Tracing substitutions in a minibinder against a DUF4242 protein

The target was a DUF4242 domain-containing protein from a Dehalococcoidia bacterium, possibly a single domain of it: MGLYKVRRVVGELAQDEVDAAALRSIWCLSDYPNVTWHHSMWDKEAGELICLYEAPNEEIIREHAEAARLPCDEVREVSFIDPQEYLHG

The starting design was a helical minibinder of 93 residues: SERKELKKEFKKALKDYIELILEIKDKKIELDEEIKQELKQAVRKLKSALKKYAEDEERREKIKEKIEDFLDDFVLGKDREEALEFVEKIVDN

A model of the two together, with the target as the first chain:
């Protein structure tokens, strides 16, 4: 299991198109019990989505993207840094 | 008959999934972890019910395509009445 950053070059999209992509993604994820979509960042000016997934490997993320008809321009394993872990309380 | 019960179960699962989507859309609910899991579970129940009802793989895939097409169209413009009509008619022919 690893945490992956997925960059998707989507160009100019309306909110409804992003919502449709999200539902399509979840529809396909039902076939991948070991893949979790955490969240995405939408850079509207760049026309890009940066999606954060937990998965066994990169290939499954690319398979899911193909099934969901989503761009999959870059997939890289990353680590998450949570500021809350550094707070004294 | 058993076939009629499986059809009813499939339509129920489809209706449940569509009503969840309608609620998310109507109330502008954010897709947090809990909601994503509810959607994923609803889709799994739906696909399981479809597999029991439509044993033939080609028929099953055609029904999946209709649902996928509906999802693309629905987010872009369908209303509640159209969505529920889809559920009623998806396997009538």
């Amino acid at each position: 299991m690893g945490l992956y950053k997925v960059r998707r070059v989507v160009g100019e999209l309306a909110q409804d198109e992003v919502d449709a992509a999200a539902l399509r993604s979840i529809w396909c994820l039902s076939d991948y019990p070991n893949v979790t979509w955490h969240h995405s960042m939408w850079d509207k000016e760049a026309g890009e989505l940066i999606c954060l997934y937990e998965a066994p490997n990169e290939e499954i993320i690319r398979e899911h993207a193909e099934a969901a008809r989503l761009p999959c321009d870059e997939v890289r394993e990353v680590s998450f840094i949570d500021p809350q872990e550094y707070l004294h309380g | 008959s058993e076939r009629k019960e499986l059809k009813k179960e499939f339509k129920k699962a489809l209706k449940d999934y569509i009503e969840l989507i309608l609620e998310i859309k109507d109330k502008k609910i954010e897709l947090d972890e809990e909601i994503k899991q509810e959607l994923k579970q609803a889709v799994r129940k739906l696909k399981s019910a479809l597999k029991k009802y439509a044993e033939d793989e080609e028929r099953r895939e055609k029904i999946k395509e209709k649902i996928e097409d509906f999802l693309d169209d629905f987010v872009l413009g369908k209303d509640r009445e159209e969505a529920l009509e889809f559920v009623e008619k998806i396997v009538d022919n």

The site lay along a target helix presenting Leu23, Ile26 and Trp27, with Asp16 and Asp19 toward one end and Ser30 and Asp31 toward the other. It was flanked by the target's Trp37 and His38, on a strand, and Arg69, on a loop. The binder met it mainly with its second and third helices. All structures and outcomes here were computed, and none was measured in a laboratory. Each variant was compared with the parent, meaning the best design up to that point.

Variant 1 changed binder Leu39 to Tyr in the second helix, where the leucine had rested against target Ile26. Predicted binding was about the same, and the parent was kept. The tyrosine touched target Leu23 and Ile26 and hydrogen-bonded to the Leu23 backbone, but the binder shifted and lost hydrogen bonds to the target backbone at Val35, Trp37 and His38. Gains and losses may have cancelled.

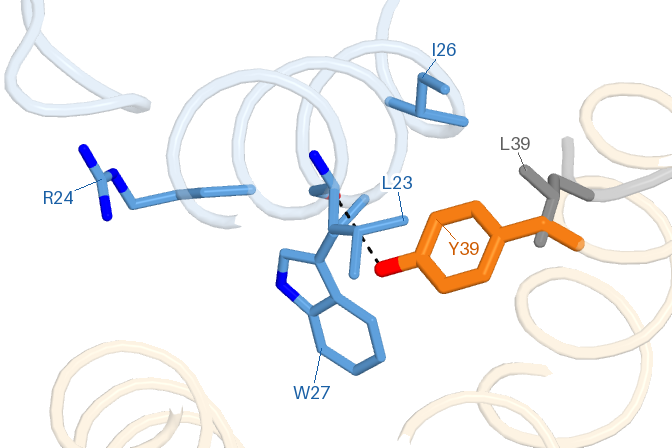
Binder Leu39 to Tyr, with the old side chain gray, the new one orange, and target Leu23, Arg24, Ile26 and Trp27 blue. Here and below, any dashes link polar atoms that lie close in one sampled model; the description keeps to bonds found in a majority of the models.

Variant 2 changed binder Leu46 to Ala, at a second-helix position that had contacted target Trp27. It was a far poorer predicted binder and could not be placed reliably on the target. Alanine's lone methyl group probably left a gap in the nonpolar surface around the tryptophan.

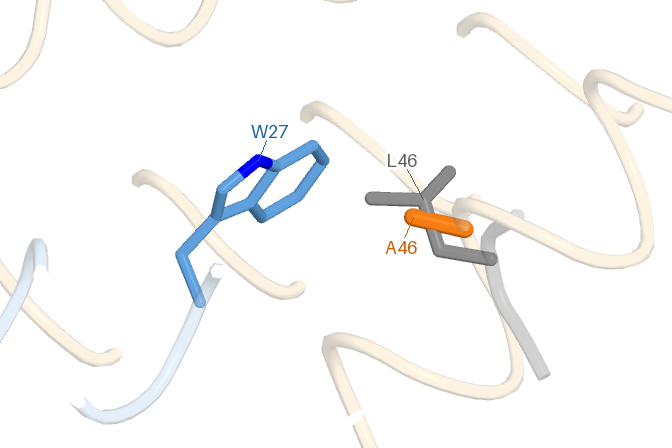
Binder Leu46 to Ala, beside target Trp27.

Variant 3 combined Leu39 to Lys, Arg44 to Tyr and Leu71 to Val. These binder residues had touched target Ile26, Ser30 and Trp27, respectively. The result was a much poorer predicted binder, with no dependable bound structure. A charge beside Ile26 or a shorter side chain beside Trp27 could each have been costly, but their effects could not be separated.

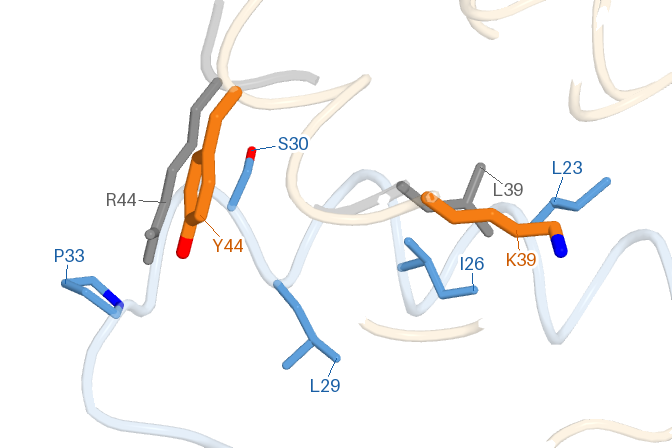
Binder Leu39 to Lys and Arg44 to Tyr, with target Leu23, Ile26, Leu29 and Ser30.

Variant 4 changed binder Asp56 to Gly, in a loop without steady target contact, and Glu68 to Lys, where the third-helix glutamate had touched and hydrogen-bonded to target Trp27. This was a better predicted binder and became the parent. Lys68 stayed against Trp27 and hydrogen-bonded to the backbone of target Ala67. Although it sat near the like charge of target Arg69, binder Glu65 and Asp69 both gained salt bridges to that arginine. Binder Leu71 also reached target Leu23, while some contacts with target Ala20, Ser30 and Val35 were lost. The new charge pairs may have outweighed the costs, though the glycine could also have contributed.

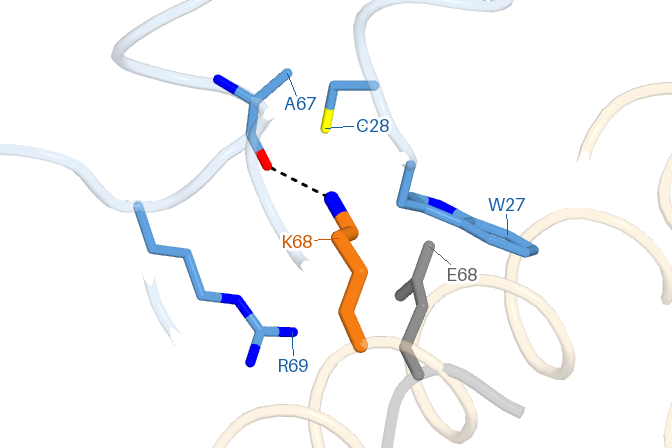
Binder Glu68 to Lys, with target Trp27, Cys28, Ala67 and Arg69.

Variant 5 made two substitutions in the binder's second helix, Lys36 to Met and Lys47 to Gln. Lys36 had lain against target Trp37 and hydrogen-bonded to the backbone of Trp37 and His38. Lys47 had hydrogen-bonded to target Ser30 and the Trp27 backbone, and formed a salt bridge with Asp31. The pair gave a poorer predicted binder. Met36 touched target Ile26 and Trp37 without the strand hydrogen bonds, while Gln47 kept its hydrogen bonds but lost the salt bridge. Either missing amino group might have mattered, even though binder Arg60 now paired with target Asp31.

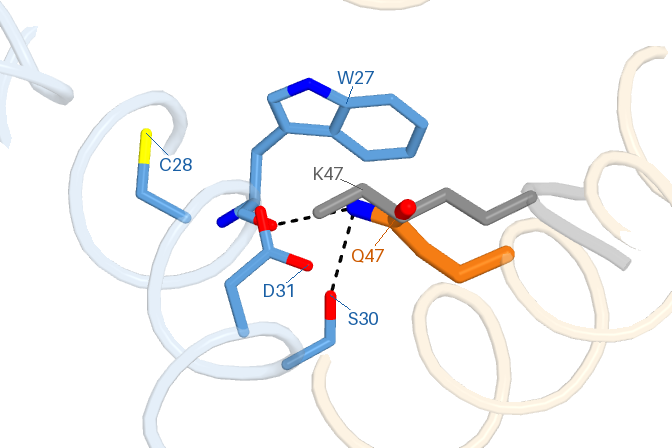
Binder Lys47 to Gln, with target Trp27, Cys28, Ser30 and Asp31.

Variant 6 changed binder Tyr17 to Leu and Leu71 to Glu. The first-helix tyrosine had touched target Trp27, and the third-helix leucine had touched target Leu23, Arg24 and Trp27. A far poorer predicted binder resulted, and its position on the target was uncertain. Burying a carboxylate in this largely nonpolar patch was a plausible cause, as was losing the aromatic ring.

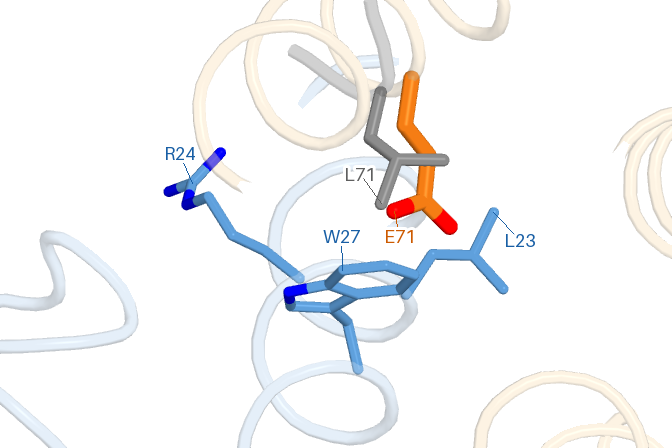
Binder Leu71 to Glu, with target Leu23, Arg24 and Trp27.

Variant 7 changed only binder Lys40 to Leu, in the second helix. In the parent, this lysine had just grazed target Ile26. The variant was a better predicted binder and was carried forward. Leu40 settled against target Ile26, Leu29 and Ser30, and binder Val75 regained contact with target Ala20. Here the gain belonged to one substitution, probably because leucine covered exposed nonpolar surface without having to draw a charge out of water.

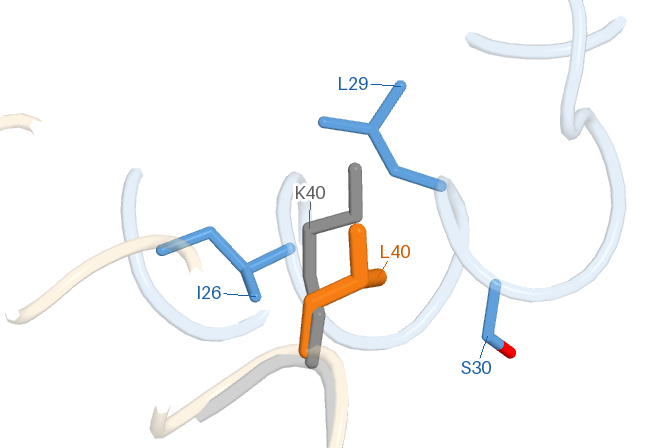
Binder Lys40 to Leu, with target Ile26, Leu29 and Ser30.

Variant 8 combined binder Leu31 to Phe, Leu46 to Val and Leu76 to Ala. Leu31, in a loop, had only brushed target Ala22, while Leu46 had touched target Trp27 and Leu76 had touched target Asp16 and Glu17. Together they made a better predicted binder, which became the parent. Phe31 spread across target Asp19, Ala22, Leu23 and Ile26, Val46 still reached Trp27, and Ala76 kept only a faint contact with Asp16. The ring's broad coverage was the likeliest benefit, although it was not tested alone. Valine apparently retained enough bulk at position 46, where alanine had not.

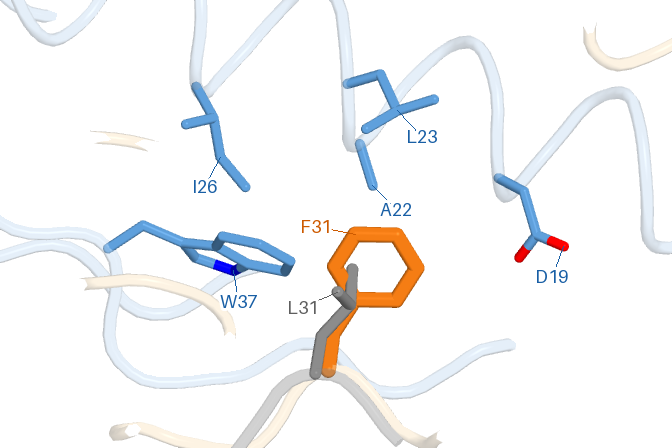
Binder Leu31 to Phe, with target Asp19, Ala22, Leu23, Ile26 and Trp37.

Variant 9 changed binder Tyr17 to Met, Arg44 to Lys and Tyr53 to Phe. Tyr17 had leaned on target Trp27, Arg44 had scarcely reached target Ser30, and Tyr53 had made no steady contact. It was a poorer predicted binder. The new residues made much the same contacts, and binder Lys68 added one with target Arg24, so the contacts did not explain the decline.

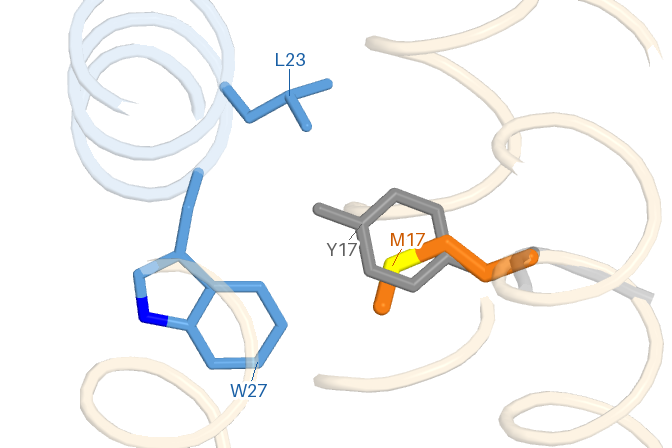
Binder Tyr17 to Met, with target Leu23 and Trp27.

Variant 10 changed binder Tyr17 to Arg and Lys47 to Arg. Both original residues had bordered target Trp27, with Lys47 also bonding to target Ser30 and Asp31. This combination was a much poorer predicted binder, and no trustworthy complex emerged. A new charge at position 17 may have disturbed the tryptophan's surroundings, and the broader arginine tip may have fitted poorly at position 47.

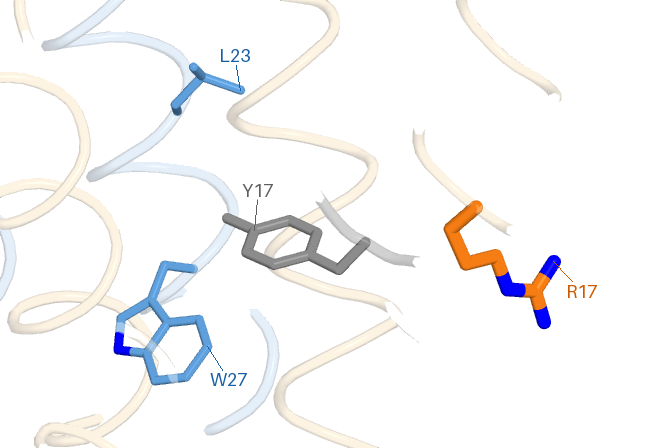
Binder Tyr17 to Arg, overlaid on the parent's pose, with target Leu23 and Trp27.

Variant 11 combined binder Leu39 to Met, Glu65 to Asp and Val75 to Ala. On the target, Leu39 had touched Leu23 and Ile26, Glu65 had paired with Arg69, and Val75 had touched Asp16, Asp19 and Ala20. The outcome was a poorer predicted binder. Met39 kept only Ile26, Asp65 lost the salt bridge, and Ala75 kept only Asp16. Binder Phe31 also traded target Leu23 for Trp37. Several small losses probably added up.

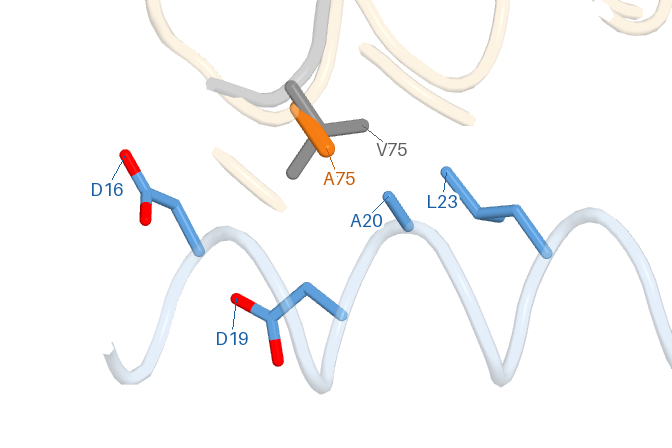
Binder Val75 to Ala, with target Asp16, Asp19, Ala20 and Leu23.

Variant 12 changed binder Ile21 to Tyr, Lys64 to Ile and Lys68 to Trp. Ile21 had contacted target Leu23, and both lysines had lain along target Trp27, with Lys68 also bonding to the target's Ala67 backbone. It proved a far poorer predicted binder. Tyr21 and Ile64 kept the old contacts, and Trp68 lost the hydrogen bond but touched target Arg24, Trp27, Cys28, Ala68 and Arg69. Meanwhile, binder Phe31 lost target Ala22 and Leu23, and binder Lys36 no longer rested on target Trp37. Added bulk may have levered the other edge of the interface away.

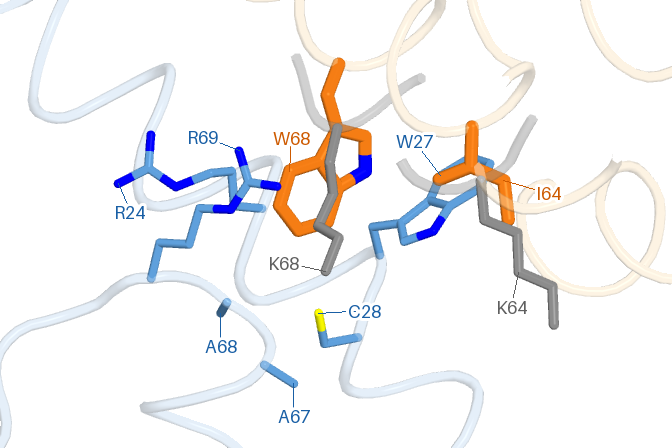
Binder Lys68 to Trp and Lys64 to Ile, with target Arg24, Trp27, Cys28, Ala67, Ala68 and Arg69.

Variant 13 changed binder Glu33 to His and Leu84 to Glu, in the second and fourth helices, where neither had steadily touched the target. It was neither a better nor a poorer predicted binder, so the parent stayed. Binder Lys36 gained a contact with target Ile26, but both new residues remained off the interface, which probably explained the tolerance.

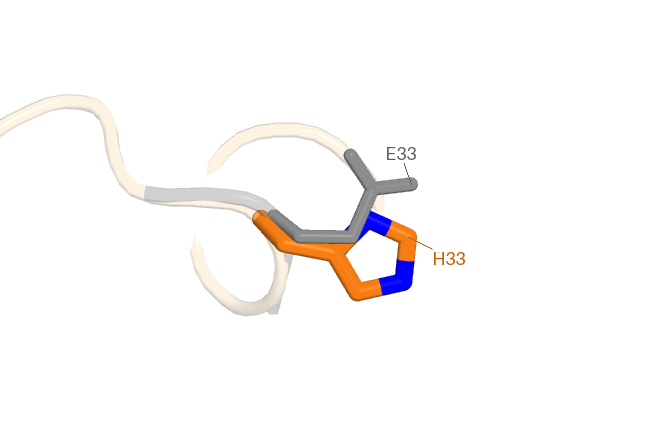
Binder Glu33 to His, with no target residue near enough to draw.

Variant 14 combined binder Tyr17 to Arg, Lys36 to Ile and Glu65 to Phe. Their partners on the target had been Trp27, the strand at Trp37 and His38, and Arg69, respectively. These substitutions yielded a poorer predicted binder. Arg17 only skimmed target Leu23 and Trp27, Ile36 touched target Ile26 and Trp37 without hydrogen bonds, and Phe65 found no steady partner. Any of these losses could have contributed. Since a bound structure was still predicted, Arg17 alone probably did not account for the larger drop in variant 10.

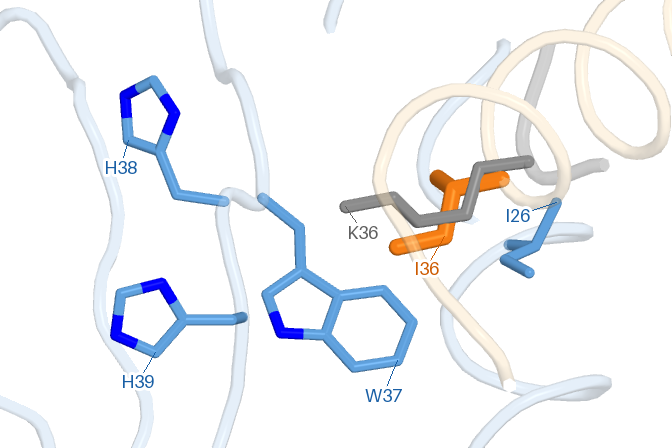
Binder Lys36 to Ile, with target Ile26, Trp37, His38 and His39.

Variant 15 changed binder Leu71 to Tyr, where the leucine had nestled among target Leu23, Arg24 and Trp27. The single substitution made a poorer predicted binder. Tyrosine touched the same residues, but neighboring binder Asp72 lost its packing against target Arg24 and its salt bridge to target Arg69. The larger ring probably crowded that arrangement.

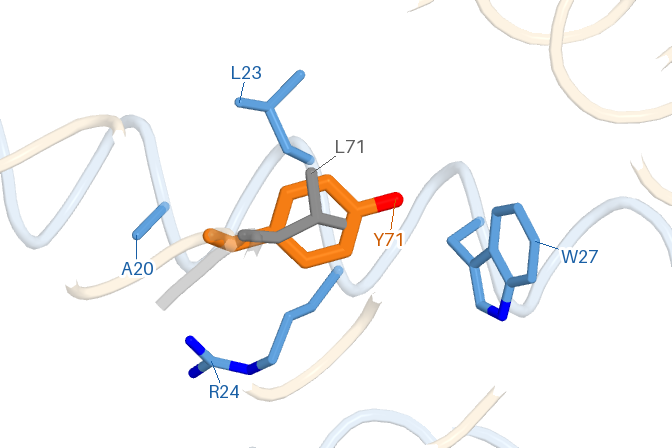
Binder Leu71 to Tyr, with target Ala20, Leu23, Arg24 and Trp27.

Variant 16 changed binder Lys36 to His, Val43 to Ile and Lys68 to Arg. Lys36 had bonded to the target strand, Val43 had touched target Trp27, and Lys68 had contacted target Trp27 and Ala67. This was a poorer predicted binder. His36 touched target Ile26 and Trp37 but lacked the strand hydrogen bonds. Ile43 added target Ile26 and Arg68 added packing against target Arg24 and Arg69, while binder Glu65 lost its salt bridge. The extra packing apparently did not repay the lost polar interactions.

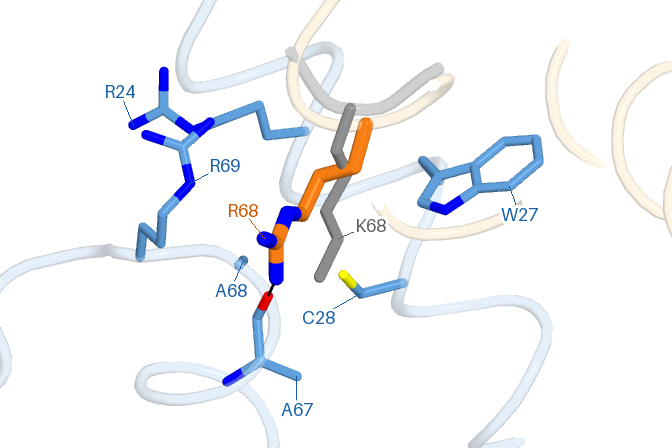
Binder Lys68 to Arg, with target Arg24, Trp27, Ala67 and Arg69.

The best design overall was variant 8, a far better predicted binder than the start, with a confidently modelled interface. It carried Leu31 to Phe, Lys40 to Leu, Leu46 to Val, Asp56 to Gly, Glu68 to Lys and Leu76 to Ala.

Its sequence was: SERKELKKEFKKALKDYIELILEIKDKKIEFDEEIKQELLQAVRKVKSALKKYAEGEERREKIKEKIKDFLDDFVAGKDREEALEFVEKIVDN

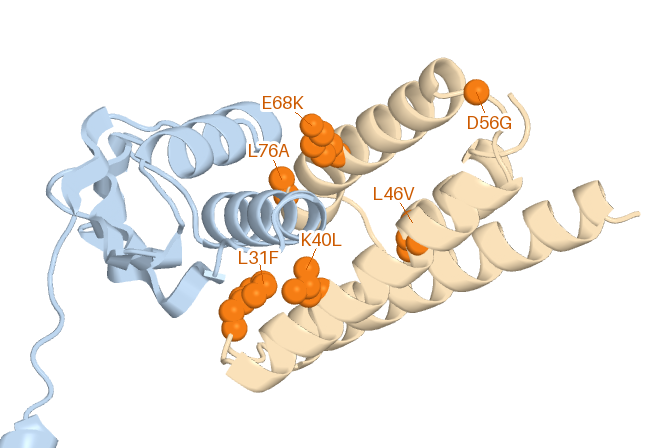
The whole final complex, with the target pale blue, the binder pale orange, and side chains differing from the start as orange spheres.

The predictions favored enclosing target Trp27 with binder Tyr17, Val43, Val46, Ile67 and Leu71, bordered by lysines 47, 64 and 68. They also favored nonpolar cover along the rest of the target helix, from binder Ile21, Phe31, Leu39, Leu40 and Val75, with the cleanest evidence for Leu40.

At the rim, the favored designs paired binder Lys47 with target Asp31, and binder Glu65, Asp69 and Asp72 with target Arg69. They also kept binder Lys36 as a hydrogen-bond donor to the target strand, although it was never replaced alone and variant 1 lost those bonds at no net cost. The predictions disfavored alanine at binder position 46 and tyrosine at 71. Less certainly, because the substitutions came in groups, they disfavored replacing Tyr17, placing charges at 39 or 71, and adding bulk at 68. Extra contact at one position was a poor guide when it came with losses elsewhere.